# Editing a minibinder against a Pelagibacterium phage tail assembly chaperone

A tyrosine stood out among the leucines, alanines and charged side chains at a mostly helical site on the target, a phage tail assembly chaperone from Pelagibacterium sp. All structures and binding changes described here were computed, not measured.

Target sequence: MTWTPDPSIIITAEQKAGAQQEHAWATLRAERDRLFEETRWLVERHTEELLLGRATTLSASEYADLLAYRQDLRDLPENTIDAAEVVWPEKPEV

Starting binder sequence: QSFYDMLSDDDRDELREIIALILIIIRNIKKAKSSGSSSKSEAKINEKLFKLAIKRLKKFLKRKA

Backbone model:
């Protein structure tokens, strides 16, 4: 049995490990961005309610918990050493 | 173009969050003045919001430095 690998597709172990690390970080940032997007409307609604002088849907405590969550997400890439072992903050019930 | 339009979506998010914290604090202060009273639990919440607003503003300014 004979075969010849195509040299254009030969990837070193170092290049594969680097690509896997880049993928893990990209995945972390994409999920963080998704969670940001999922919760952005809550921030916008609360701000609009306050500016219009309306009763807010979230309490001050619930809004503070939401902001703490979003800040933890915002800080997550800077505070994570290993993207494969990221610890996601707990999403508040709002 | 306006300064606000030059900011990223994340920066605009952060500013909106900080502005809302400030508005909550102001609203709570106005309520306490008009009623003439403020519970200890309400004061504790307002203190937490103030510390959070300061923390976030410091981080925002550091990122823009």
């Amino acid at each position: 049995m004979t075969w010849t690998p195509d040299p254009s597709i030969i990837i070193t172990a170092e290049q594969k490990a680097g690509a896997q690390q880049e993928h893990a970080w990209a995945t972390l940032r994409a999920e963080r961005d998704r969670l940001f997007e999922e919760t952005r409307w809550l921030v916008e609604r609360h701000t609009e309610e306050l500016l219009l002088g309306r009763a807010t849907t979230l309490s001050a405590s619930e809004y503070a918990d939401l902001l703490a969550y979003r800040q933890d997400l915002r800080d997550l890439p800077e505070n994570t050493i290993d993207a494969a072992e990221v610890v996601w903050p707990e999403k508040p019930e709002v | 173009q306006s300064f606000y339009d030059m900011l990223s979506d994340d920066d605009r998010d952060e500013l909106r969050e900080i502005i809302a914290l400030i508005l909550i604090i102001i609203r709570n202060i106005k309520k306490a003045k008009s009623s003439g009273s403020s519970s200890k639990s309400e004061a504790k919440i307002n203190e937490k919001l103030f510390k959070l607003a300061i923390k976030r503003l410091k981080k925002f300014l550091k990122r823009k430095a």

## D13Q

With D13Q in helix 2, the binder was predicted to be a looser partner for the target. Neither this candidate nor the start could be placed reliably on the target, so contacts offered no explanation. D13 stayed.

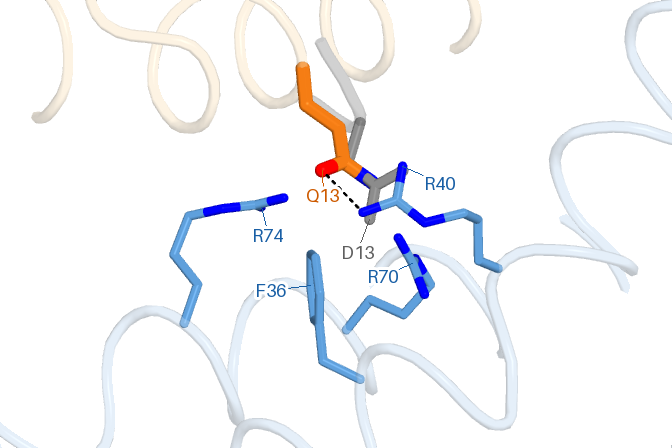
D13Q, with the old side chain in gray, the new one in orange and target F36, R40, R70 and R74 in blue. Dashes in these pictures mark polar contacts in a single prediction; the text counts only contacts that most of the models share.

## I24L

The I24L candidate was likely to bind about as well as the running best. Moving the branch point of this helix 2 side chain left the binding mode unresolved, and the edit was set aside.

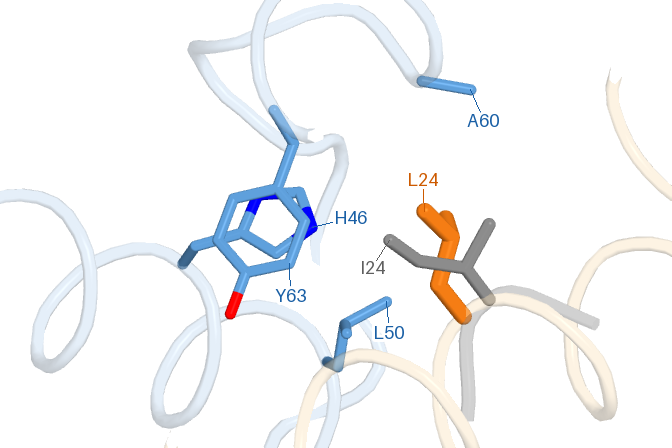
I24L with target H46, L50, A60 and Y63.

## E17V

The E17V candidate was modelled as a weaker binder than the running best. A helix 2 carboxylate became a small hydrophobic group, but without a dependable pose the cost could not be traced to a contact. E17 stayed.

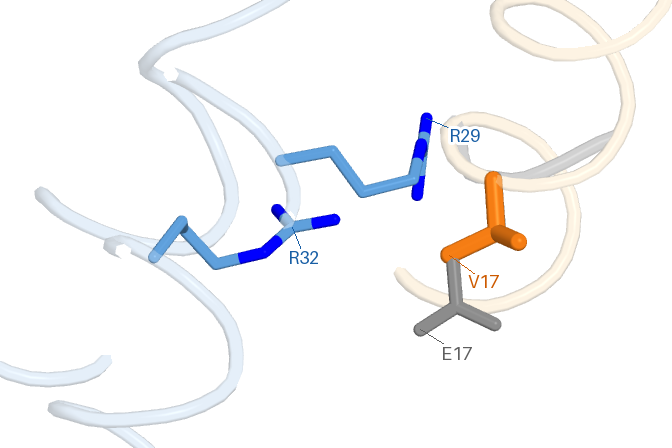
E17V, with the old binder laid onto the new pose and target R29 and R32 drawn.

## R56M

In silico, the affinity of the R56M candidate improved over the running best. The binder now took a well-defined position, with M56 in helix 3 resting against target L67 and Q71. Neutral, flexible methionine plausibly suited that surface better than arginine, whose charge may also have been repelled by target R74. R56M was carried forward.

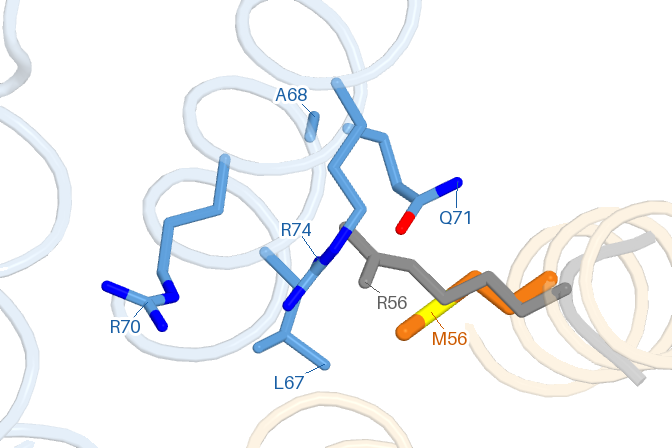
R56M with target L67, A68, R70, Q71 and R74.

## E17I

The computed affinity of E17I came out behind the running best. Isoleucine still touched target V43 and L67, but gave up glutamate's packing against target R70 and its salt bridges to R70 and R74. Binder A20, L49 and M56 also lost packing. Hydrophobic contact apparently could not replace the charge pairing, and the edit was dropped.

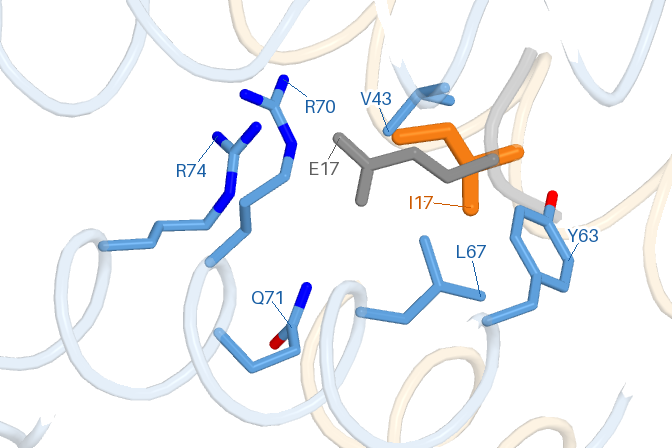
E17I with target V43, Y63, L67, R70, Q71 and R74.

## L21Y

With L21Y, the target was expected to find the binder a far looser partner. L21 in helix 2 had leaned on target L67, whereas the tyrosine candidate had no reliable placement. The ring was probably too bulky for that space. L21 stayed.

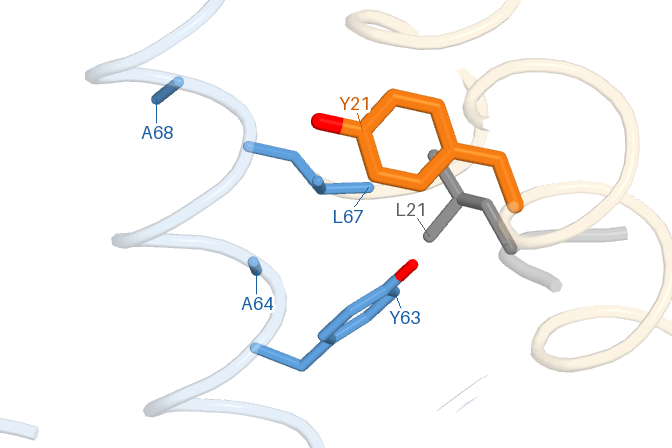
L21Y with target Y63, A64, L67 and A68.

## E17D

The E17D candidate was predicted to bind less avidly than the running best. Aspartate kept the same partners, including the salt bridges to target R70 and R74, but contacts shifted elsewhere. Binder E14 lost its bridge to target R74, and binder I24 and L49 lost packing. Binder D13 gained a backbone hydrogen bond to target R74, while binder D10 paired with target R32 but approached the like-charged D33. The shorter side chain may have pulled the helix out of its preferred seat. E17 was retained.

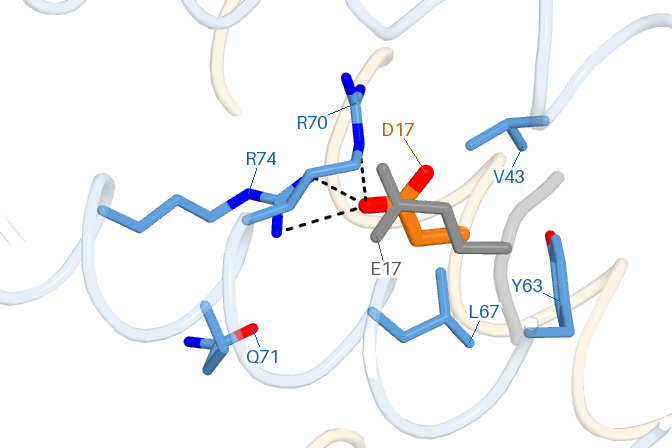
E17D with target V43, Y63, L67, R70, Q71 and R74.

## E14A

The E14A candidate was modelled as a stronger binder than the running best. This helix 2 position lost its salt bridge to target R74 but still lay against it. In helix 3, binder K48 and L52 gained packing against target A64 and A68, respectively, and binder K55 paired with target D72, although binder M56 left target L67. The smaller residue perhaps let both helices settle more favorably. E14A was carried forward.

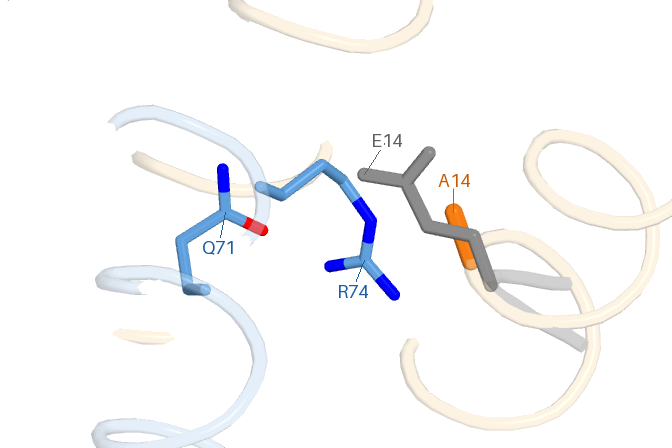
E14A with target Q71 and R74.

## M56R

In silico, the affinity of M56R declined sharply relative to the running best. Methionine had rested on target Q71, and restoring arginine left the binder's position uncertain again. This supported the inference that a positive charge fitted poorly here. M56 stayed.

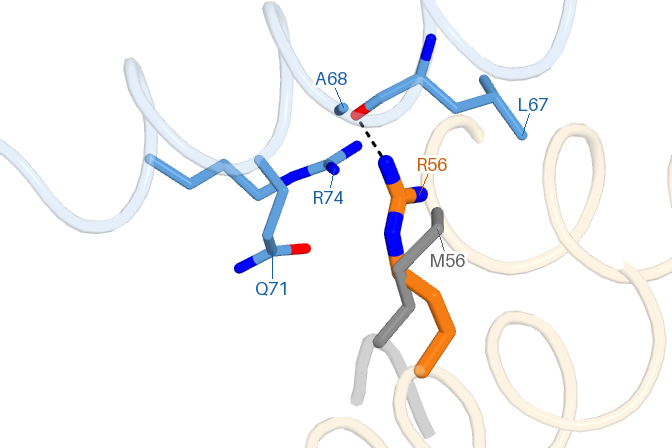
M56R with target L67, A68, Q71 and R74.

## D13K+L49T

The predicted affinity of D13K+L49T came out far behind the running best. Binder D13 had formed salt bridges with target R40 and R70, and L49 in helix 3 had covered target A64. The candidate had no convincing pose. Lysine may have repelled the arginines and threonine may have weakened the packing, but the effects could not be separated. Neither edit was kept.

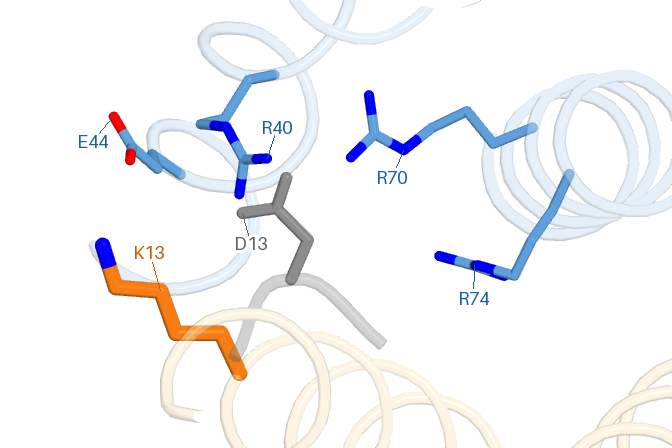
D13K with target R40, E44, R70 and R74.

## I45R

With I45R, the binder was computed to be a far looser partner. I45 in helix 3 had only grazed target A60 and S61, and arginine found no lasting contact. Binder K48 and L49 came away from target A64, and K48 lost its salt bridge to target D65, while binder D13 and L23 gained packing. The long, charged side chain may have tipped helix 3 away. The edit was dropped.

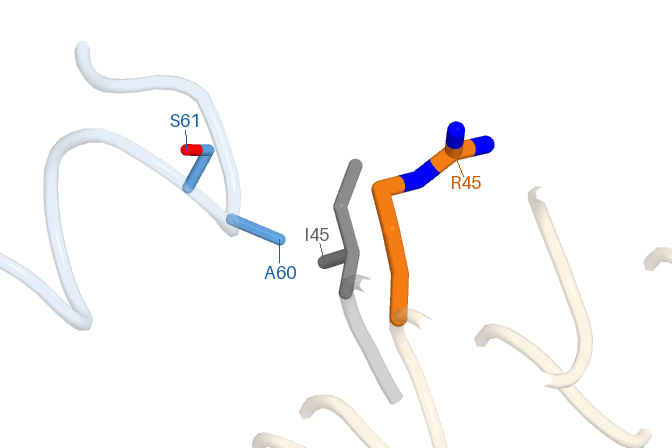
I45R with target A60 and S61.

## A20S+I24L

The A20S+I24L candidate was expected to bind far more avidly than the running best. In helix 2, serine kept alanine's packing against target Y63 and added a hydrogen bond to it. Binder position 24 stayed against target L50 but traded target Y63 for A60, and binder R27 gained a hydrogen bond to the backbone of target R54.

A small hydroxyl beside the tyrosine and a reshaped hydrophobic neighbor plausibly improved the fit together. I24L alone had been neutral, but on an earlier binder with no settled pose, so neither edit could take sole credit. Both were carried forward.

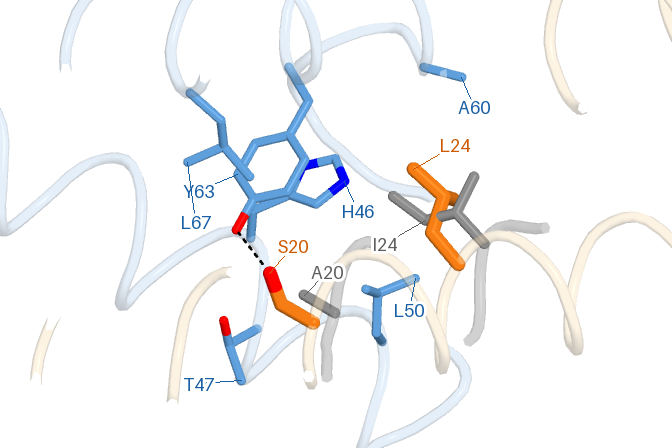
A20S+I24L with target H46, T47, L50, A60, Y63 and L67.

## L21F

The L21F candidate was modelled as a much weaker binder than the running best. Leucine had nestled against target Y63 and L67, and with phenylalanine the pose became unreliable. Since tyrosine had behaved similarly, ring bulk or shape seemed a likelier cause than the hydroxyl. L21 stayed.

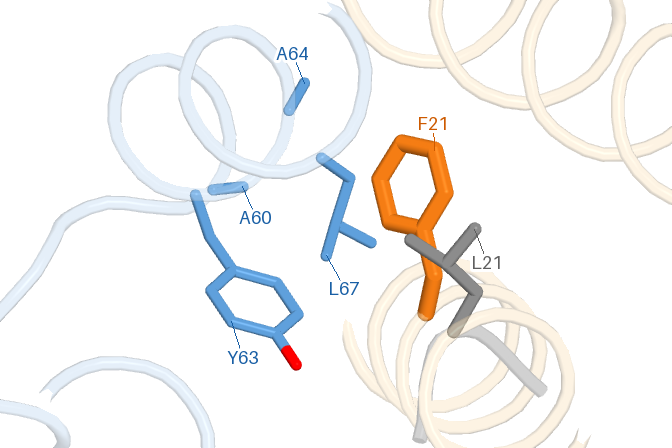
L21F with target A60, Y63, A64 and L67.

## K55R+K59A

In silico, the affinity of K55R+K59A was on par with the running best. In helix 3, R55 kept lysine's salt bridge to target D72, added one to target D75 and touched target Q71. A59 lost lysine's packing and bridge with D75, and merely brushed it and Q71. Moving this charge pair brought no evident benefit, and neither edit was kept.

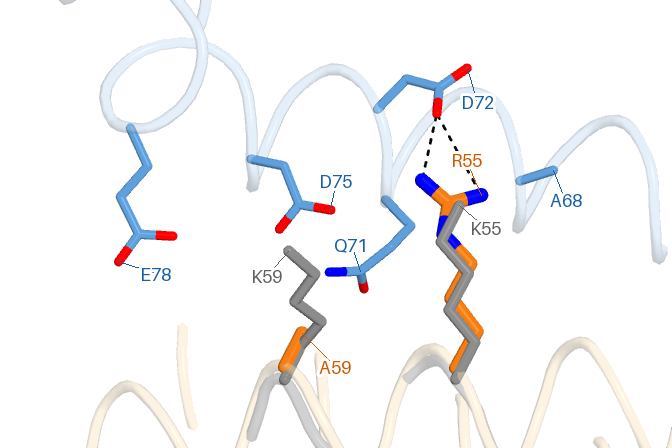
K55R+K59A with target A68, Q71, D72, D75 and E78.

## K59A

The computed affinity of K59A alone came out even with the running best. The salt bridge to target D75 was lost, this time without binder R55 to replace it. That pair seemed dispensable, perhaps because water competes well for surface charges. The edit was not adopted.

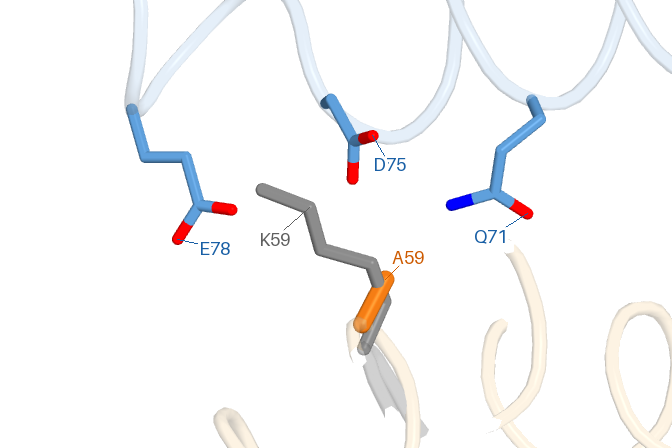
K59A with target Q71, D75 and E78.

## K31E+K59A

With K31E+K59A, the binder was predicted to be an essentially unchanged partner. Position 31 in helix 2 made no persistent target contact with either charge, and A59 again gave up the bridge to target D75. The running best stood.

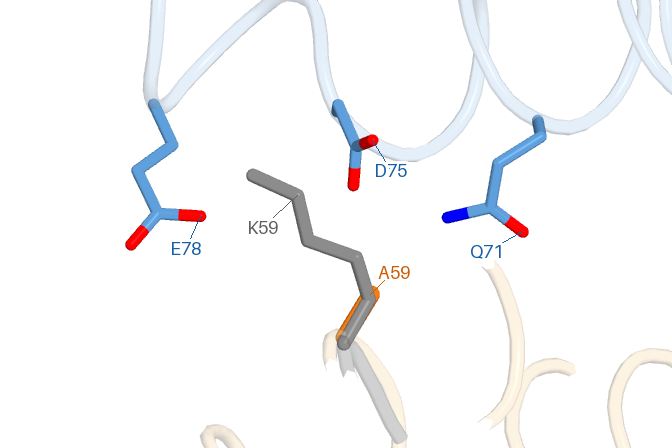
K59A, one edit of the pair, with target Q71, D75 and E78.

## E14A+A20S+I24L+R56M

The best design overall carried E14A+A20S+I24L+R56M. It had a confidently modelled interface and was predicted to bind far better than the start.

Final binder sequence: QSFYDMLSDDDRDALREIISLILLIIRNIKKAKSSGSSSKSEAKINEKLFKLAIKMLKKFLKRKA

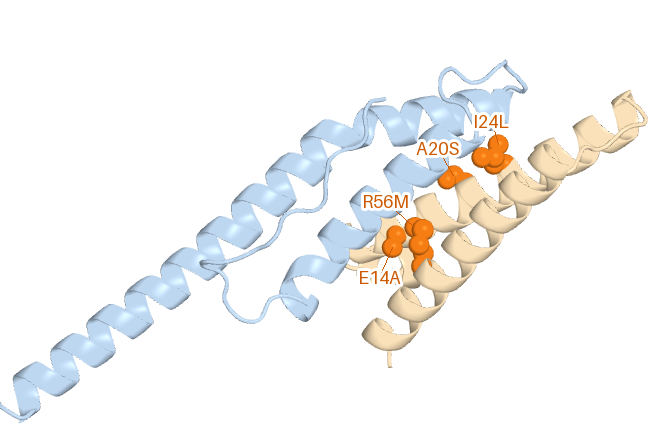
The whole final complex, with the target in pale blue, the binder in pale orange and side chains that differ from the start as orange spheres.

## What the target wanted from a binder

The predictions favored acids on binder helix 2 facing the target's arginines: D13 against R40 and R70, and E17 against R70 and R74. At position 17, glutamate outperformed both aspartate and hydrophobic residues, whereas position 14 did better with alanine than with another acid. Around target L50, Y63 and L67, they favored binder S20 together with L24, and leucine at position 21.

On helix 3, they favored methionine at 56, in an interface where binder L52 covered target A64, L67 and A68, and binder K48, K55 and R63 paired with target acids. Positions 31 and 59 tolerated the edits tried. The predictions argued against aromatic rings at binder position 21, arginine at 45 or 56, and the combination D13K+L49T.